The binder covers a patch of short helices and connecting loops in the C-terminal half of its target, an HTH cro/C1-type domain-containing protein from an unclassified Bradyrhizobium. The patch mixes lysine and arginine side chains with small residues that leave the backbone accessible.

Target sequence: MNKVQRIKSPSGEDMVVLSAADYERLVEAAEDQRDSEIAERSRKAIERGEIETLTSAEAKELLATKSPLAFWRNKRGLTQGALSKASGVAQGFISEIEAGNKPGTAATLKKLATVLKLTVDDLI

Starting antibody Fv: VH: QVQLQQSGAEVKKPGSSVKVSCKASGGTFRNGAISWVRQAPGQGLEWMGGIYLYNDSTNYAQKFQGRVTITADESTSTAYMELSSLRSEDTAVYYCAQLTFSTDKDEYWGKGTLVTVSS VL: SYVLTQPPSASGTPGQRVAISCSGSNSDDDDSGFHWYQQLPGAAPKLLIYSNSNRGSGVPDRFSGSNSGTSASLAISRLQSEDEADYYCAALDGSDSTWVFGGGTKVTVL

Binder residues carry the label VH or VL, and unlabelled residues belong to the target. Numbering runs sequentially along each chain, without an antibody numbering scheme. Every structure and binding effect described here comes from prediction, not measurement.

At the outset, CDR-H2 lies against R76, V115 and K117, and CDR-H3 covers the stretch from L78 to A86. CDR-L1 meets the backbone of G88 and A90 and reaches K111, while both chains converge on K85. The starting Fv is the first running best.

## Mutant 1: VL G33V

VL G33 in CDR-L1 shares a backbone hydrogen bond with G88. Following G33V, the target is predicted to be bound about as well as by the running best, which stays unchanged.

The valine packs against G88, V89 and A90, but the backbone bond goes. Contacts shift elsewhere too: VH E107 gains a salt bridge to K85, and VL N54 loses its bond to Q91. Gains and losses probably cancel.

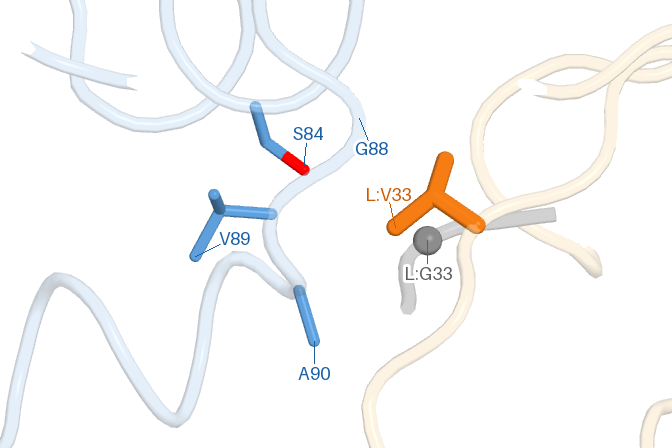
VL G33V beside S84, G88, V89 and A90, with the old residue gray, the new one orange and the target's residues blue. The close-ups each come from a single predicted structure, whose polar contacts are dashed; the discussion ignores those that don't recur across predictions.

## Mutant 2: VH N55E/D106Y

VH N55 in CDR-H2 rests on K117, and VH D106 in CDR-H3 bonds to K85 through its backbone. Swapping in N55E/D106Y is expected to leave the Fv a much weaker binder, so both are dropped.

No reliable complex emerges. Removing an acid near K85 may be costly, but either mutation could be responsible.

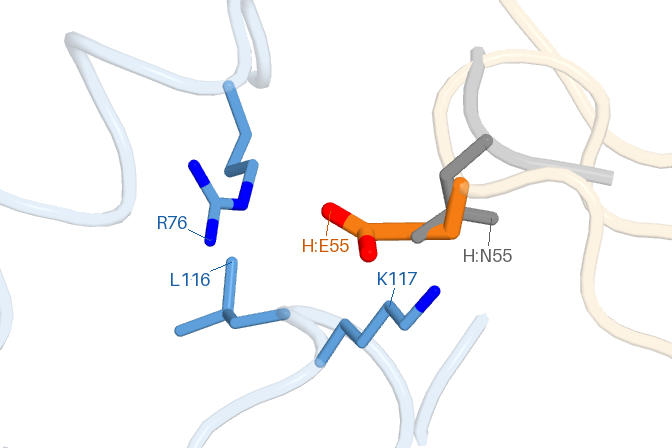
VH N55E, laid onto the earlier design's pose, near R76, L116 and K117.

## Mutant 3: VH Y54F with VL G33A/S97L

VH Y54 lies against R76 and hydrogen-bonds to the V115 backbone. VL G33 bonds to G88, and VL S97 in CDR-L3 has no lasting contact. In a word, the prediction is better, and by a large margin. This becomes the running best.

VH F54 gives up the hydrogen bond but packs against both R76 and K117, whose long hydrocarbon stems suit a ring. VL A33 keeps the G88 bond, unlike valine, while adding packing on G88 and V89. VL L97 reaches T114. Added nonpolar contact is a plausible explanation, though the credit cannot be divided.

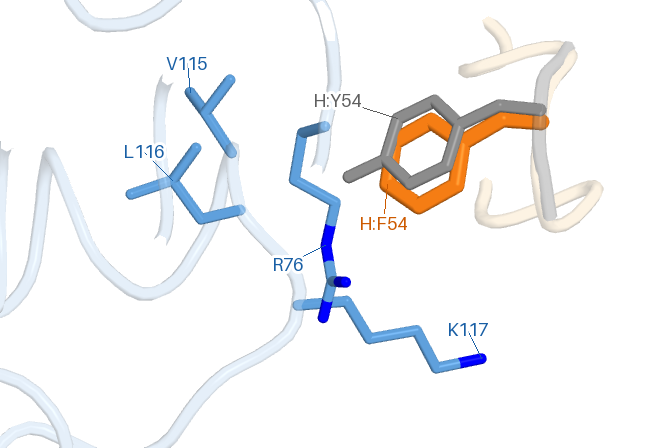
VH Y54F among R76, V115, L116 and K117.

## Mutant 4: VL D29R/D30R/S51P

In the running best, VL D29 forms a salt bridge with K111 and VL D30 touches F93. VL S51 in CDR-L2 hydrogen-bonds to S84 and the Q91 backbone. Following D29R/D30R/S51P, predicted binding is far worse, and the mutant is discarded.

The Fv finds no dependable placement. The arginines may repel K111, and proline lacks serine's hydroxyl and could distort the loop.

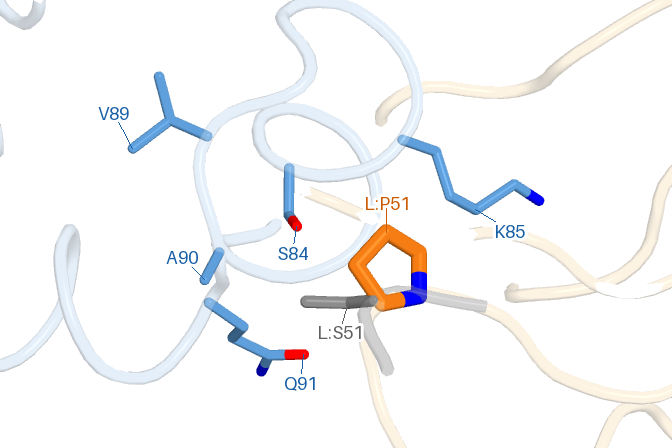
VL S51P, laid onto the earlier design's pose, with S84, K85, V89, A90 and Q91.

## Mutant 5: VH L99M with VL D31N/S32W

VH L99 in CDR-H3 packs against K85 and A86. VL D31 bonds to the A90 backbone and T108, touches F93 and pairs with K111, while VL S32 only grazes G88 and A90. Swapping in all three gives a much weaker binder in the model, so none is kept.

VL N31 retains only the F93 contact, VL W32 merely brushes G88, and VH M99 holds K85 without A86. Despite some gains elsewhere, VL H35 and VL Y50 lose their packing on K85. The collapse of the VL D31 network is a likely contributor, although it is not tested alone.

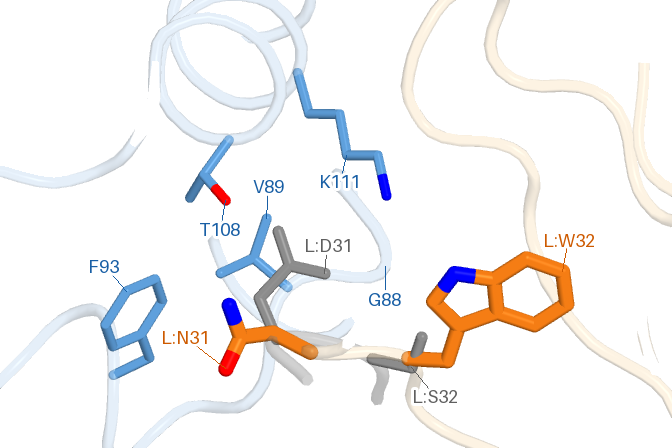
VL D31N/S32W with G88, V89, F93, T108 and K111.

## Mutant 6: VH D56G

VH D56 in CDR-H2 makes no consistent contact with the target. The computed effect of D56G is, in a word, neutral, and the running best stands.

Glycine makes no steady contact either, which suggests that this side chain matters little here.

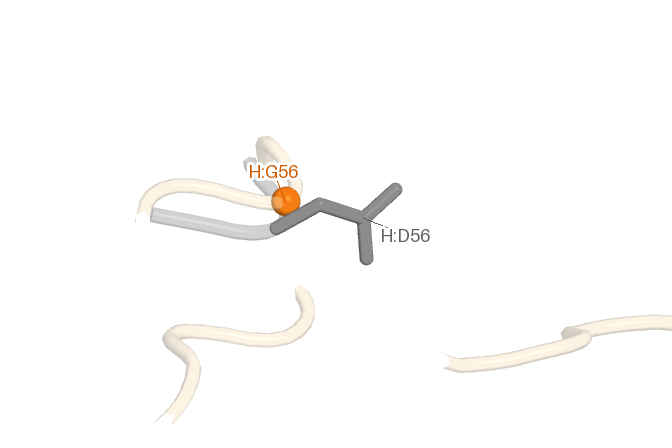
VH D56G, with no target residue near enough to draw.

## Mutant 7: VH D104Y

VH D104 in CDR-H3 sits against G81 and A82, with a backbone hydrogen bond to K85. Following D104Y, the target is predicted to be bound far worse than by the running best, so aspartate stays.

Tyrosine keeps those contacts and adds T79. However, VH F101 loses its backbone bond with T79, and VL S51 and VL N54 lose their bonds to Q91. The bulky ring probably shifts the whole Fv, and the lost negative charge may add to the cost.

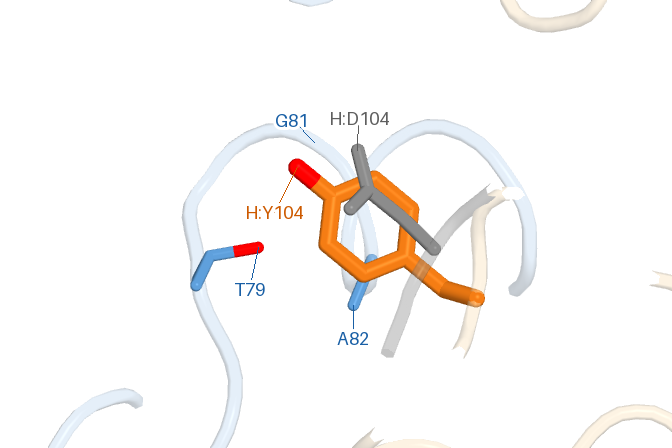
VH D104Y near T79, G81 and A82, with the old binder laid onto the new pose.

## Mutant 8: VH F54I with VL Y50R

VH F54 packs against R76 and K117, and the framework residue VL Y50 lies against K85. Swapping in this pair is expected to weaken binding greatly, and it is not carried forward.

The prediction settles on no convincing complex. Arginine beside K85 would bring like charges together, and branched isoleucine may fit poorly where a flat ring lay. Their effects cannot be separated.

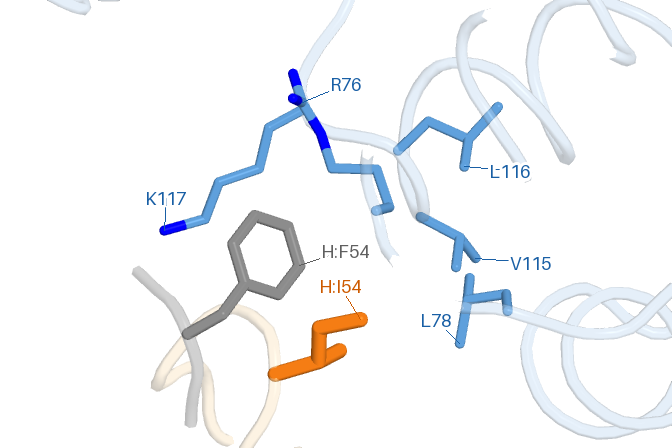
VH F54I with R76, L78, V115, L116 and K117.

## Mutant 9: VL L97D

VL L97 rests against T114. Summed up briefly, the prediction for L97D is far worse, so leucine remains.

Aspartate forms a salt bridge with K110 but gives up the T114 packing. An exposed ion pair often earns little, because both partners must shed water to form it. Nonpolar contact appears to be worth more at this spot.

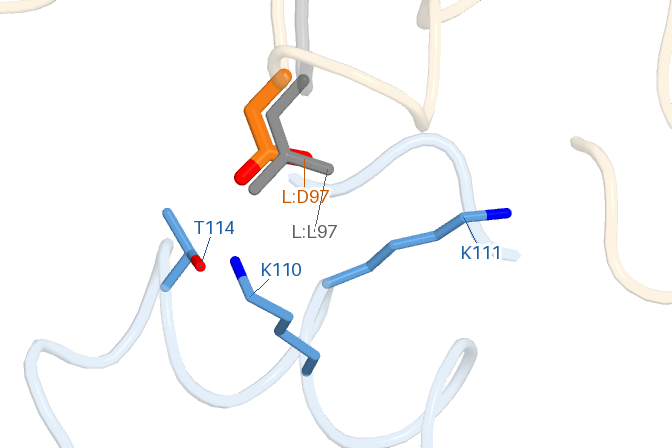
VL L97D beside K110, K111 and T114.

## Mutant 10: VH Y52R/D104R with VL D31S

VH Y52 in CDR-H2 packs against V115, VH D104 meets G81, A82 and K85, and VL D31 links A90, F93, T108 and K111. Following these mutations, modelled binding falls far below that of the running best, and all are dropped.

There is no trustworthy pose to inspect. Adding arginines and removing acids probably clashes with this basic surface.

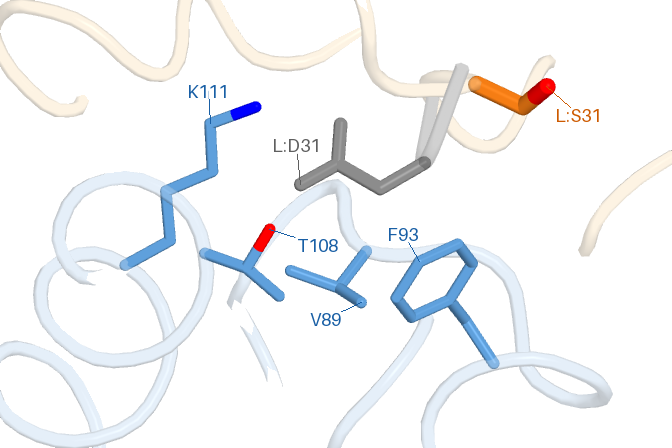
VL D31S, laid onto the earlier design's pose, near V89, F93, T108 and K111.

## Mutant 11: VL L92N

VL L92 in CDR-L3 packs against K111. Swapping in L92N leaves the Fv a weaker binder by prediction, so it is not kept.

Asparagine only skims S87, G88 and K111. A few contacts form elsewhere, but the salt bridge from VL D29 to K111 disappears, as does VH Y52's packing on V115. Leucine may support the lysine's stem and so position its charged tip.

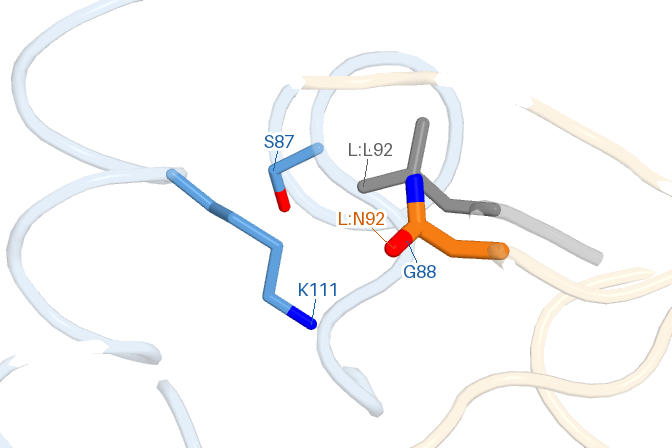
VL L92N with S87, G88 and K111.

## Mutant 12: VH D106E

VH D106 hydrogen-bonds to K85 through its backbone. One word covers the predicted effect of D106E: neutral. The running best is unchanged.

Glutamate preserves both the bond and the charge, so the extra length seems unimportant.

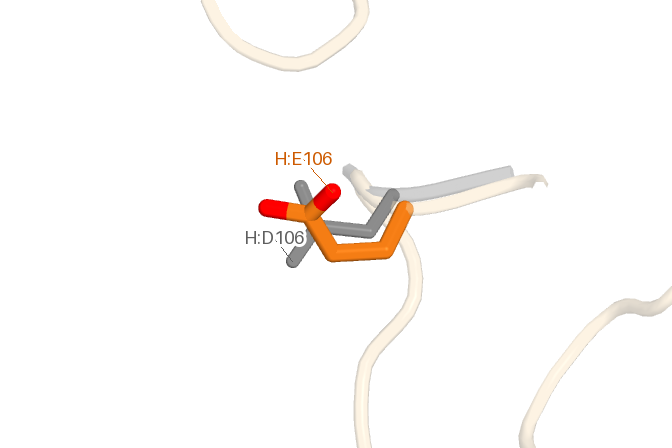
VH D106E, with no target residue close enough to be shown.

## Mutant 13: VH F54L with VL D30W

VH F54 lies against R76 and K117, and VL D30 against F93. Following this pair, the target is expected to be bound about as well as by the running best, and neither mutation is adopted.

VH L54 has only a glancing contact with R76, as does VL W30 with F93. A new hydrogen bond from VH S57 to K117 may compensate. Evidently the model does not strictly require a ring at VH 54 or an acid at VL 30.

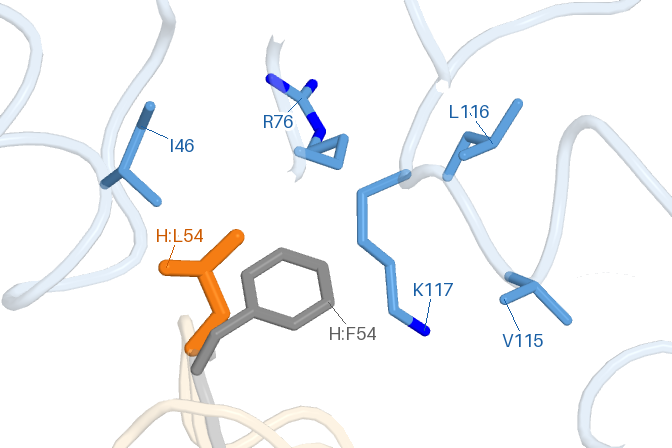
VH F54L with I46, R76, V115, L116 and K117.

## Mutant 14: VH N55S

VH N55 rests on K117. Swapping in N55S makes the Fv a stronger binder in the prediction, and this becomes the running best.

Serine touches the same lysine, so the contacts do not explain the gain. The smaller side chain may simply sit more comfortably in the loop.

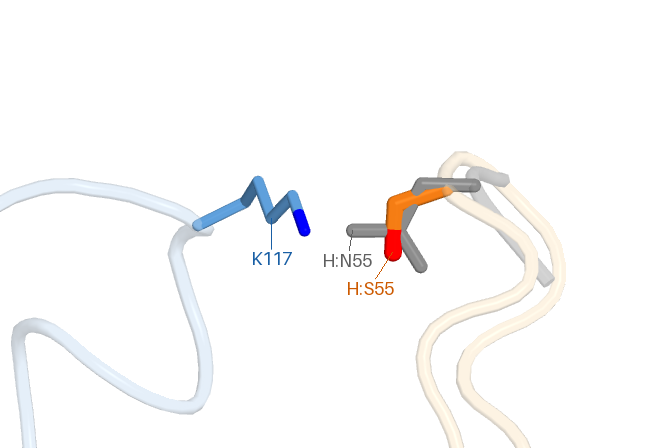
VH N55S next to K117.

## Mutant 15: VH D56G/L99M

VH D56 has no steady partner, and VH L99 packs against K85 and A86. The computed verdict on D56G/L99M, in a word, is better. Both mutations enter the running best.

VH G56 still makes no steady contact, while VH M99 extends its packing to A82. VH S57 gains a hydrogen bond to K117, and VH D104 gains one to T79. Since D56G alone is neutral in mutant 6, flexible methionine is the likelier contributor. Still, the background has changed and L99M also appears in the much weaker mutant 5, so the gain may need the combination.

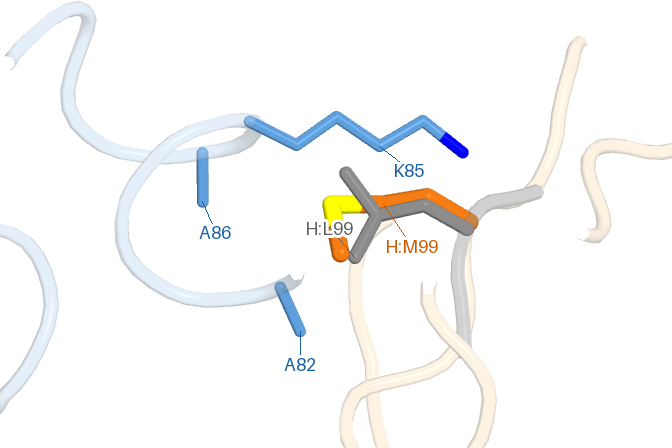
VH L99M against A82, K85 and A86.

## Mutant 16: VH Y52V with VL N54T/W99L

VH Y52 packs against V115, VL N54 in CDR-L2 hydrogen-bonds to Q91, and VL W99 in CDR-L3 covers G88. Following these mutations, predicted binding is far worse, and the running best is retained.

VH V52 and VL L99 lose steady contact with the target, and VL T54 hardly reaches Q91. The backbone bond from VH D106 to K85 also goes. The smaller side chains probably leave gaps at several places at once.

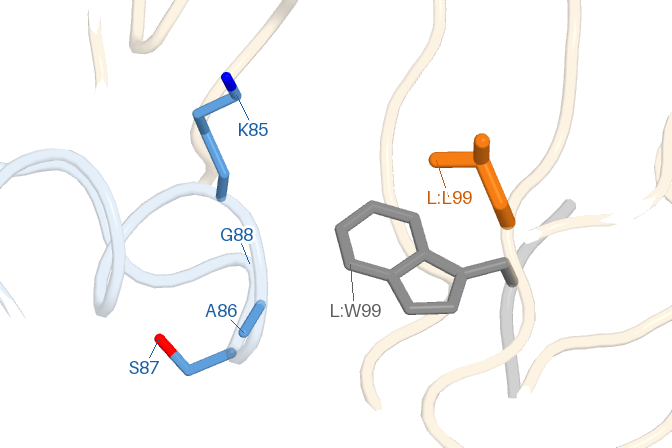
VL W99L with K85, A86, S87 and G88.

## What the predictions favor

The best design overall is mutant 15, which carries VH Y54F/N55S/D56G/L99M and VL G33A/S97L. It is predicted to bind far better than the starting Fv, with a confidently modelled interface.

Final sequence: VH: QVQLQQSGAEVKKPGSSVKVSCKASGGTFRNGAISWVRQAPGQGLEWMGGIYLFSGSTNYAQKFQGRVTITADESTSTAYMELSSLRSEDTAVYYCAQMTFSTDKDEYWGKGTLVTVSS VL: SYVLTQPPSASGTPGQRVAISCSGSNSDDDDSAFHWYQQLPGAAPKLLIYSNSNRGSGVPDRFSGSNSGTSASLAISRLQSEDEADYYCAALDGSDLTWVFGGGTKVTVL

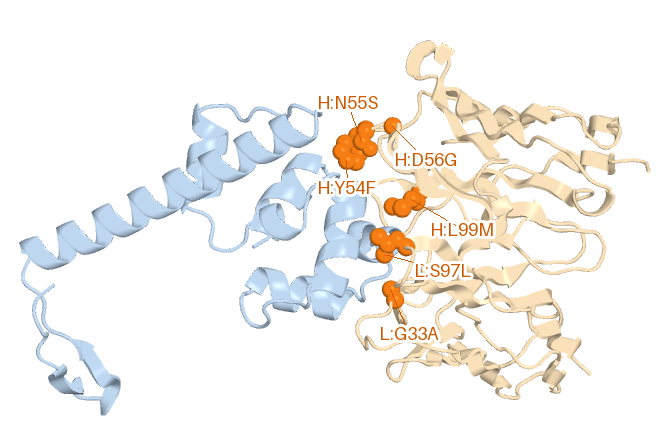
The final complex, with the target pale blue, the binder pale orange and side chains that differ from the start as orange spheres.

The predictions favor surrounding the target's lysines with both nonpolar packing and polar partners. K85 is the hub, held by VH M99, VL H35 and VL Y50, the backbones of VH D104 and VH D106, and a salt bridge from VH E107. K111 is best served by aspartate at VL 31 and leucine at VL 92.

Around this core, the preferred choices are leucine at VL 97 against T114, aromatics at VH 52, VH 54 and VL 99, and a small serine at VH 55. Alanine at VL 33 adds packing while preserving the G88 backbone bond, and VL S51 and VL N54 supply hydrogen bonds to Q91. There is some latitude at VH 54, VH 56 and VL 30, and either acid serves at VH 106.

The predictions disfavor bulk at VH 104 and polar replacements for the CDR-L3 leucines, even one that offers a salt bridge. Every mutant that adds arginine or replaces VL D31 also fares far worse in the model, though each carries other mutations that may share the blame.